# Substitutions in a minibinder against a Butyricimonas DUF4359 protein

The binder covered an exposed strand of a DUF4359 domain-containing protein from Butyricimonas, along with the helices and loops around it. All structures here were predicted, and every binding outcome was computed from them rather than measured.

Target sequence, possibly a single domain: MKLIMWIFFVVLSMTVYFQKDTNLDQMKEKERVEYLKKSSKKVVKQYGPDYYRKVKPLIIERIVIGVRDSISAGWMRREHKGRAYYLVEFPYDPNYEYFHAGFAARVYFWADTGIAFQVVFGNGWGFVEIDQPEKYKDQERIMEYERQPPKKQEE

Starting binder, 69 residues: MAAFAYKIEIPSNENVILFLMVPKSEAEEIARRIRERMGSDVTVERDGNTIVVETKAPDLDRVFEIALE

This is the structural model for those sequences.
């Protein structure tokens, strides 16, 4: 019974998530921050629920993709030079666990559409082009290579 | 869960292993493209739709760039 309700909730969240294009740069800062916090939580729970941490504050940064941009990945620079995205970082409590990348999760949102296009977890697990579901509709089940995050200590 | 999925493992200080879980229709071409562009800088194996790339840490961004072309 609880599992069916969880599946239904996840599906509804995905549907709402994909139905709206929202230019984040045109939002007031308070509204943009609220949108990014809510949307990034949904993305983390969809792609890696065992990596979700309640540790605050979330770190939000706007990045403009450039040729010499050492923060943005090379594929972003090749395909999206000049485009901006918001990076939402989920910290963790280092007294209780370890993520070798220095964060629990990061979610990447296009500034001009508000759509998430990448999520990365701090043990090296990641998903790119999550804004292009049609391209990946014939993808097989994700391989379950070592998916052992540090044990969670928060509730 | 429609996305380009990957896992990075770090077995040593210098080498990384990248697992790329790619669309079925693209797997052979992506593996071929990585081998062709990077040559002896990588070891590329394919297990169905999973491409396993062993390379050095500084080259990792190049692998992603080639795979996502």
């Amino acid at each position: 019974m609880k599992l069916i309700m969880w599946i239904f909730f996840v599906v509804l969240s995905m549907t709402v998530y994909f139905q709206k294009d929202t230019n984040l740069d045109q939002m007031k800062e308070k509204e943009r921050v609220e949108y990014l916090k809510k949307s990034s939580k949904k993305v983390v729970k969809q792609y890696g629920p065992d990596y979700y941490r309640k540790v605050k504050p979330l770190i939000i940064e706007r990045i403009v993709i450039g040729v010499r941009d050492s923060i943005s990945a090379g594929w972003m620079r090749r395909e999206h030079k000049g485009r901006a995205y918001y990076l939402v970082e989920f910290p963790y409590d280092p007294n209780y666990e370890y993520f070798h990348a220095g964060f629990a999760a990061r979610v990447y949102f296009w500034a001009d559409t508000g759509i998430a296009f990448q999520v990365v977890f701090g043990n090296g697990w990641g998903f790119v082009e999550i804004d292009q579901p049609e391209k990946y509709k014939d993808q097989e089940r994700i391989m379950e290579y070592e998916r052992q995050p540090p044990k969670k200590q928060e509730e | 869960m429609a996305a380009f999925a990957y896992k990075i493992e770090i077995p040593s200080n210098e080498n990384v292993i990248l697992f790329l879980m790619v669309p079925k229709s693209e797997a052979e071409e992506i593996a071929r493209r990585i081998r062709e562009r990077m040559g002896s800088d990588v070891t590329v194996e394919r297990d169905g739709n999973t491409i396993v790339v062993e390379t050095k840490a500084p080259d990792l961004d190049r692998v992603f760039e080639i795979a996502l072309e």

The binder's first strand paired with target Gly124 to Val128, while its second helix lay against target Gly74 and Trp75. In each round, a script made substitutions in the current lead, the best design up to that point.

## The first strand and its flanks

In round 1, swapping in Tyr6Leu + Glu65Val left a much weaker predicted binder. Binder Tyr6 had formed a backbone hydrogen bond with target Gly126 and packed against it, Phe127 and Val128, while binder Glu65 had rested on target Gly74 and Trp75. The variant could not be placed reliably, and either substitution might have been responsible.

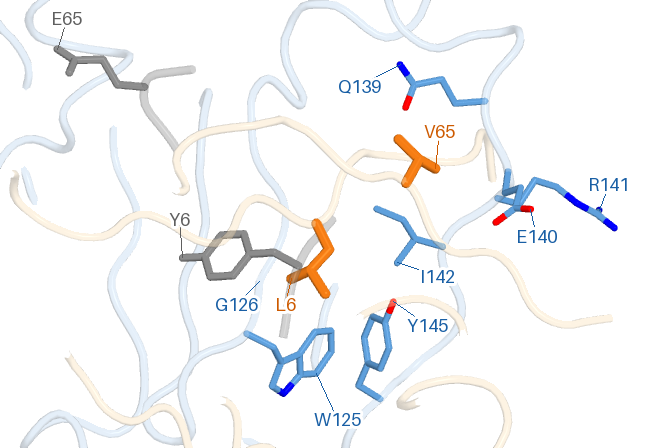
Tyr6Leu + Glu65Val with target Trp125, Gly126 and Gln139, showing old side chains in gray, new ones in orange and target residues in blue. Here and below, any dashes link polar atoms that lie close in one sampled model; the description keeps to bonds found in a majority of the models.

Introduced in round 2, Ala3Thr + Phe4Gln was a large setback for predicted binding. Binder Ala3 had nestled against target Phe127 and Ile130, and binder Phe4 against target Val128 and Tyr136. No dependable complex emerged. An amide probably suits this hydrophobic patch poorly, although its effect was not isolated.

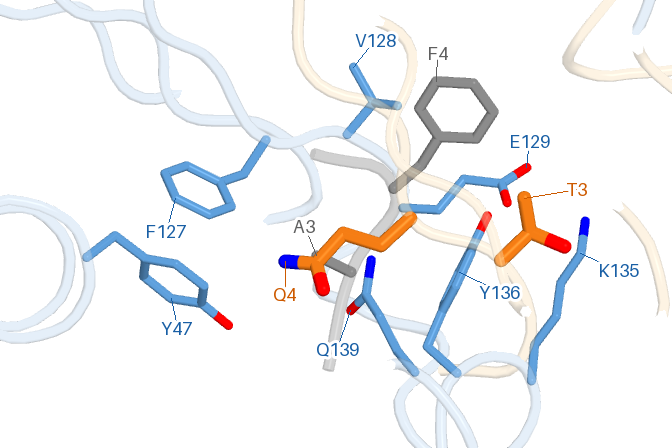
Ala3Thr + Phe4Gln, overlaid on the earlier pose, with target Phe127, Val128 and Tyr136.

The Ala3Tyr + Tyr6Leu variant of round 3 was expected to bind far less tightly than the current lead. It added bulk in the binder's N-terminal loop and removed the ring beside target Gly126. Its placement was too uncertain to separate these effects.

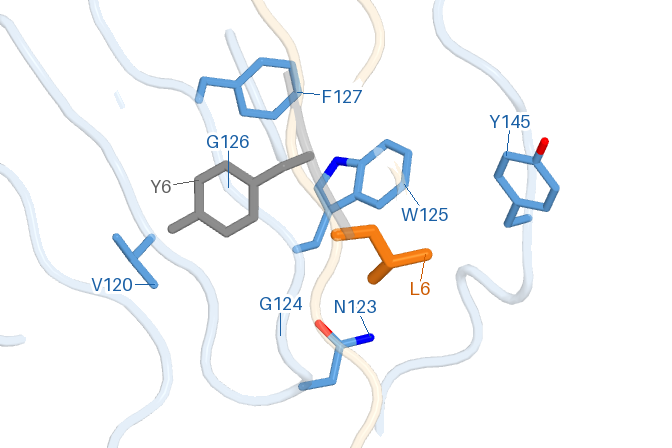
Tyr6Leu, overlaid on the earlier pose, with target Trp125, Gly126 and Phe127.

In round 4, Ala3Gln alone seemed to hurt predicted binding badly. The model found no convincing arrangement, suggesting that the space beside target Phe127 and Ile130 suited a methyl group better than a long, polar side chain.

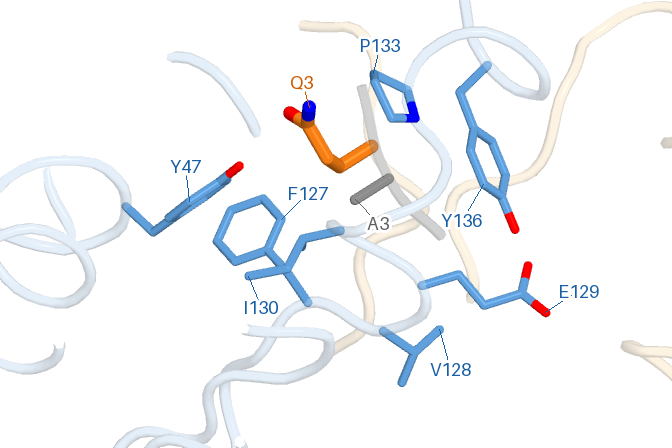
Ala3Gln with target Phe127, Val128 and Ile130.

Glu65Phe, in round 5, weakened modelled binding. An aromatic ring might seem a natural partner for target Trp75, but the binding mode became uncertain. This position on the binder's second helix may favor a flexible, polar residue.

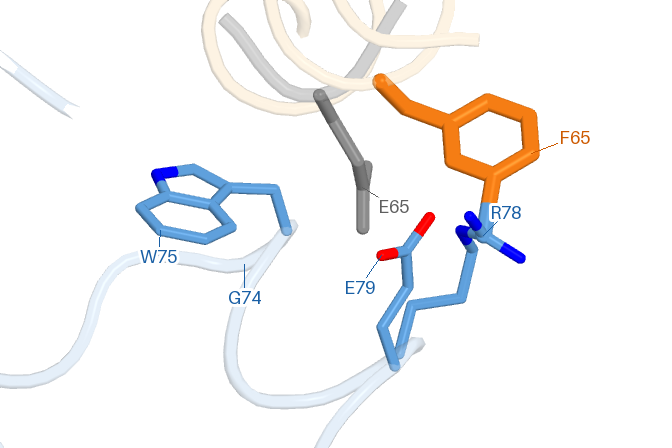
Glu65Phe with target Gly74, Trp75 and Arg78.

## The N-terminus and the second helix

For Ala2Gly + Phe64Met, in round 6, the prediction was greatly improved binding, and the variant became the current lead. Binder Ala2 had packed against target Tyr136, whereas glycine only grazed Pro133, Tyr136 and Gln139. Binder position 64 exchanged a glancing contact with target Trp75 for one with Val128.

The gains lay elsewhere: binder Met1 settled against target Gln46, and binder Glu65 formed a salt bridge with target Arg78. A more flexible terminus or a repacked helix may have allowed this, but neither substitution was tested alone.

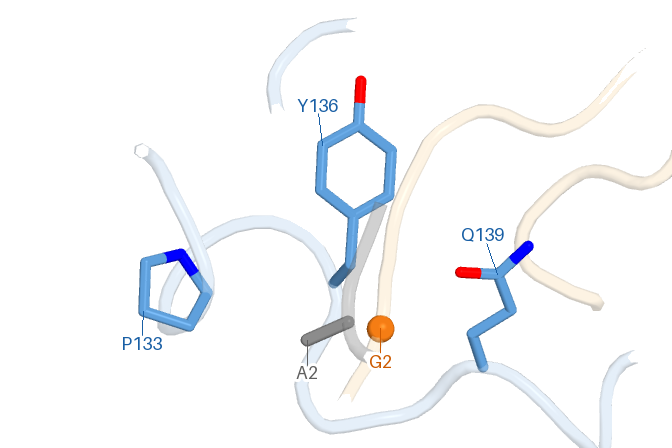
Ala2Gly with target Pro133, Tyr136 and Gln139.

Swapping in Met1Gln + Thr50Val in round 7 sharply reduced predicted affinity and left no reliable pose. Binder Met1 had lain against target Gln46 and Tyr47, while Thr50, on the binder's fourth strand, had no persistent target contact. Loss of methionine packing was plausible, but an effect on the binder's fold could not be excluded.

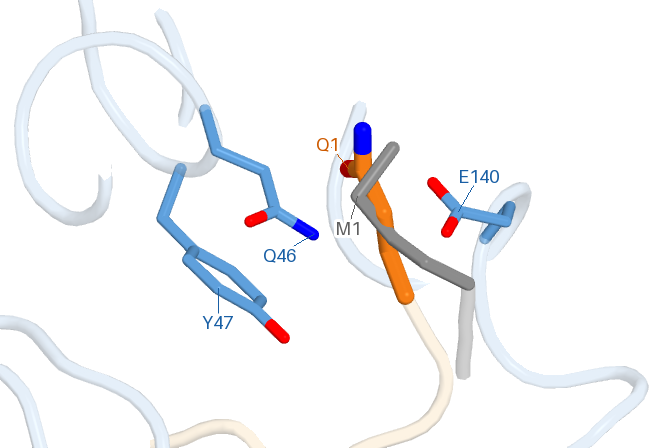
Met1Gln with target Gln46, Tyr47 and Glu140.

## Along the paired strand

Introduced in round 8, Ala3Gln + Tyr6Lys was a severe setback for computed binding, with no credible complex. Binder Ala3 now also made a backbone hydrogen bond to target Gln139, and binder Tyr6 covered target Gly126 and Val128. Because Ala3Gln had already fared badly alone, the result said little about lysine.

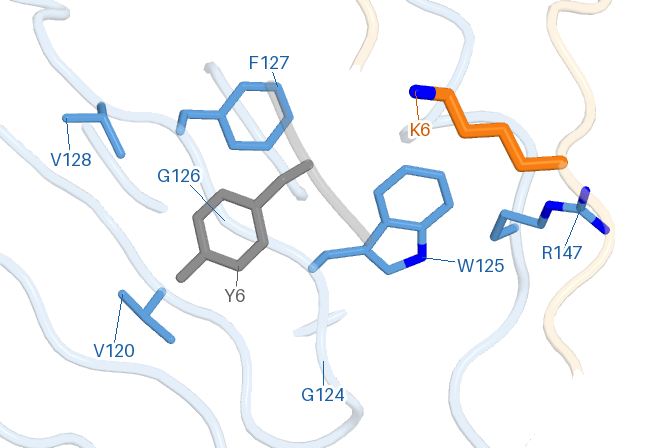
Tyr6Lys, overlaid on the earlier pose, with target Val120, Gly126 and Val128.

The Phe4His + Met21Val variant of round 9 was expected to bind much less tightly than the current lead. Histidine put a smaller, more polar ring where binder Phe4 had met target Val128 and Tyr136. Valine shortened the second-strand side chain that had reached target Trp125. Either could have cost hydrophobic packing, but the pose was too doubtful to tell.

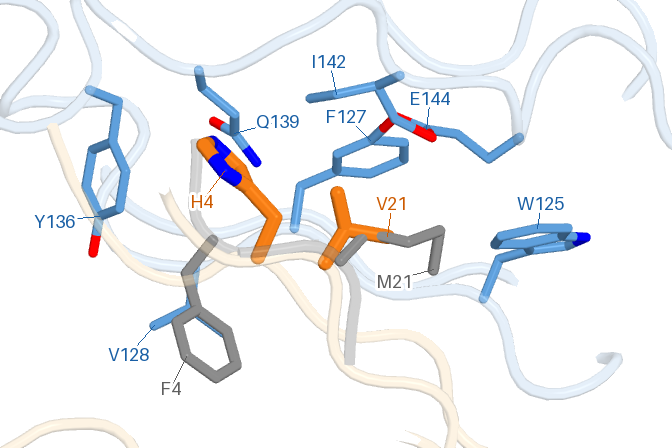
Phe4His + Met21Val, overlaid on the earlier pose, with target Trp125, Val128 and Tyr136.

In round 10, Tyr6Trp seemed to hurt predicted binding. Tryptophan kept the backbone hydrogen bond and packing with target Gly126, but leaned onto Val120, Gly124 and Trp125 in place of Val128. Binder Lys7 also lost its packing against target Gly124. The larger ring may have disturbed the fit between the strands.

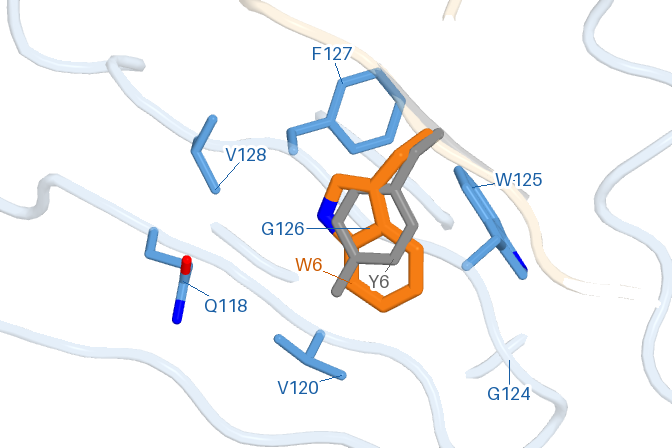
Tyr6Trp with target Val120, Gly124, Trp125 and Gly126.

Ile8Val, in round 11, strengthened modelled binding and was carried forward. Both residues made the same backbone hydrogen bond with target Gly124, and binder Met1 lost its contact with target Gln46. Valine preserves the β-branching that suits a strand, but the contacts did not explain the gain.

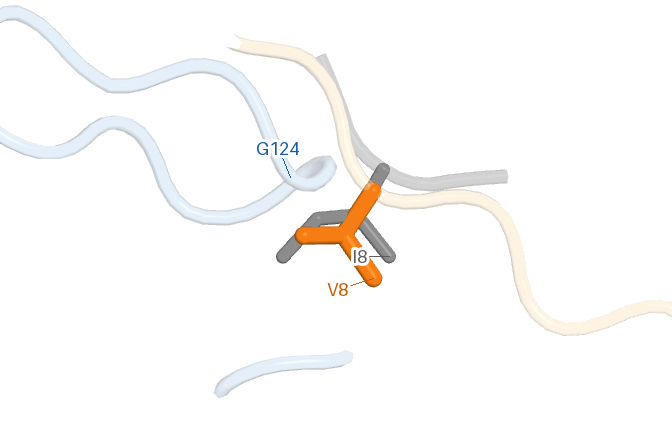
Ile8Val with target Gly124.

For Tyr6Lys + Val8Gln, in round 12, the prediction was greatly weakened binding. Both binder positions had paired with the target backbone, at Gly126 and Gly124 respectively, and the variant had no well-defined placement. Trading aromatic and β-branched residues for long, polar ones may have destabilized the strand.

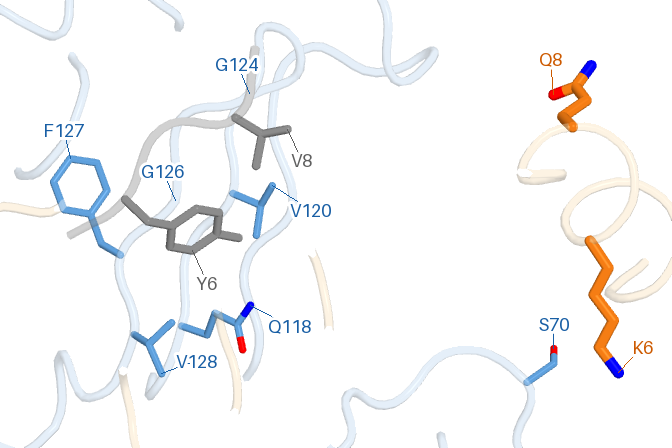
Tyr6Lys + Val8Gln, overlaid on the earlier pose, with target Gly124, Gly126 and Val128.

Swapping in Phe4Leu in round 13 left a far weaker predicted binder. Leucine retained the backbone hydrogen bond with target Val128 and the packing against Val128 and Tyr136, but the binder shifted. Binder Tyr6 gained contacts with target Gln118 and Phe127, and binder Lys7 with target Glu146. Meanwhile, binder Met21, Pro23 and Asp61 lost their contacts with target Trp125, Gln139 and Gly74, respectively. The flat phenyl ring may have held the binder in a way that hydrophobicity alone could not.

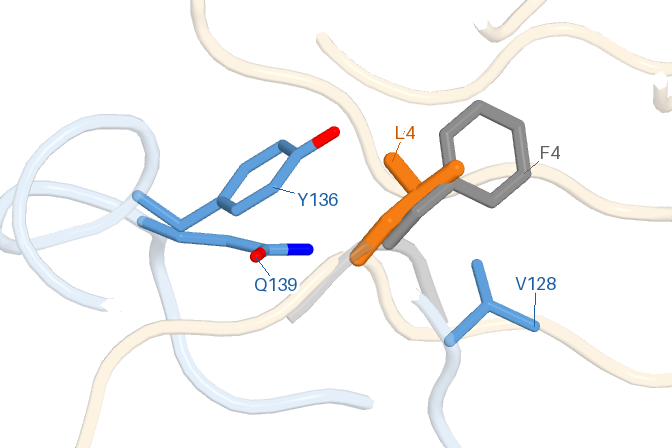
Phe4Leu with target Val128, Tyr136 and Gln139.

## The N-terminal loop

Introduced alone in round 14, Met1Gln was a major setback for predicted binding. Methionine had packed against target Tyr47, whereas glutamine only brushed Tyr47 and Met143, and the pose moved. A nonpolar side chain probably suited the target's ring better than an amide of similar length.

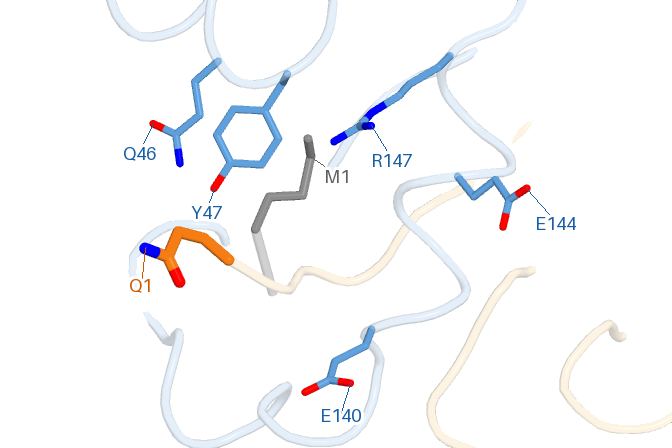
Met1Gln with target Gln46, Tyr47 and Glu140.

The Ala3Gly variant of round 15 was expected to bind far less tightly than the current lead. Alanine's packing against target Phe127 and Ile130 gave way to faint contacts nearby. Binder Gly2, Tyr6 and Met64 gained interactions, but binder Lys7, Met21 and Asp61 lost theirs with target Asn123, Trp125 and Gly74, respectively. Taken with Ala3Gln, this suggested a site that needed a methyl group and accepted little more.

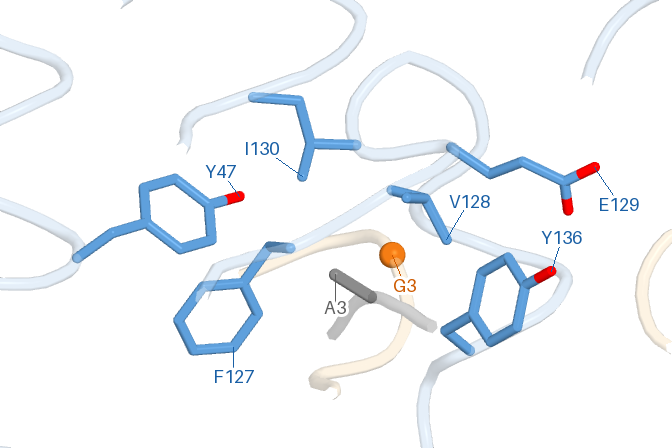
Ala3Gly with target Phe127, Val128 and Ile130.

## Around target Trp125

In round 16, Lys7Asn + Glu65Leu seemed to hurt predicted binding severely, leaving the complex unresolved. Binder Lys7 had stretched along target Asn123, Gly124 and Trp125, and binder Glu65 had formed the salt bridge with target Arg78. Asparagine has less reach and leucine no charge, so either could have contributed.

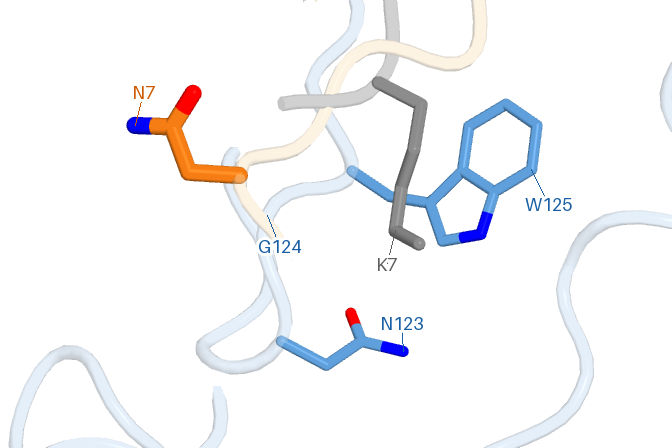
Lys7Asn, overlaid on the earlier pose, with target Asn123, Gly124 and Trp125.

Met1Asn + Lys7Ser, in round 17, greatly weakened modelled binding. Short, polar residues replaced the long binder side chains that had lain against target Tyr47 and Trp125. Lost packing was a plausible cause, though no trustworthy pose was available to show it.

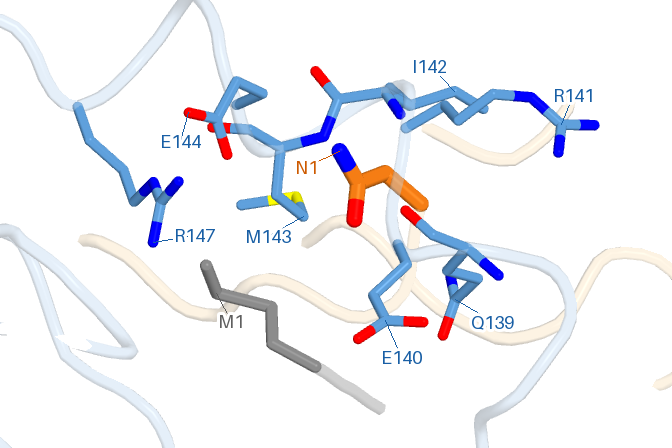
Met1Asn with target Gln139, Glu140 and Met143.

For Met21Phe, in round 18, the prediction was improved binding, and the substitution was kept. Phenylalanine preserved the packing against target Trp125 and the backbone hydrogen bond to Gln139, and also reached Ile142. Binder Lys7 gained a hydrogen bond to the backbone of target Asn123, while binder Pro23 and Glu65 lost packing against target Gln139 and Trp75, respectively. The ring probably filled this hydrophobic surface more fully than methionine.

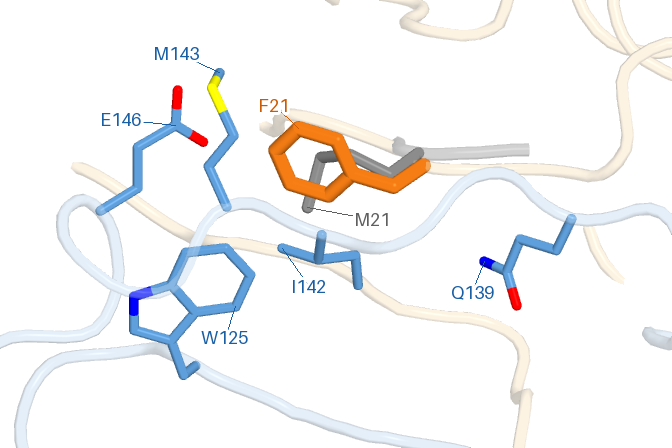
Met21Phe with target Trp125, Gln139 and Ile142.

## The interface as a whole

The best design carried Ala2Gly + Ile8Val + Met21Phe + Phe64Met. Its interface was modelled with confidence, and it was predicted to bind far better than the starting binder.

Final sequence: MGAFAYKVEIPSNENVILFLFVPKSEAEEIARRIRERMGSDVTVERDGNTIVVETKAPDLDRVMEIALE

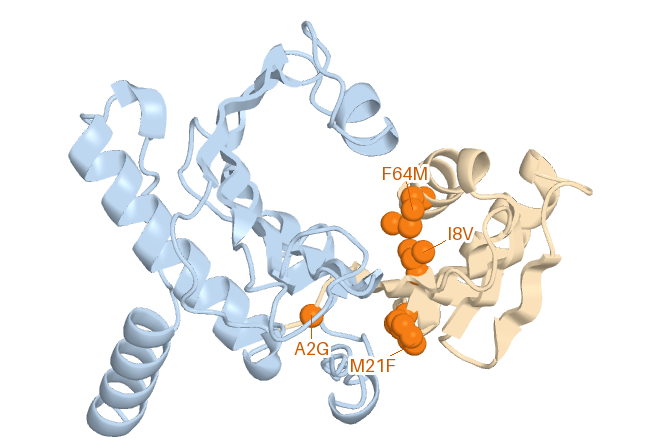
The final complex, with the target in pale blue, the binder in pale orange and side chains that differ from the start as orange spheres.

The predictions favored a binder strand paired through positions 4, 6 and 8 with target Val128, Gly126 and Gly124. In the binder, they preferred alanine at 3, phenylalanine at 4, tyrosine at 6, valine at 8, and phenylalanine at 21 against target Trp125 and Ile142. Methionine beat glutamine at binder position 1, although it made no steady contact in the final model. Binder Glu65 supplied a charge opposite target Arg78. Support for binder Gly2, Lys7 and Met64 came only from paired substitutions.

The models argued against enlarging or removing the side chain of binder Ala3, replacing Phe4 with leucine or Tyr6 with tryptophan, and putting a hydrophobic residue in place of Glu65. Polar replacements along the binder's paired strand also fared poorly, although these were tested only in combination.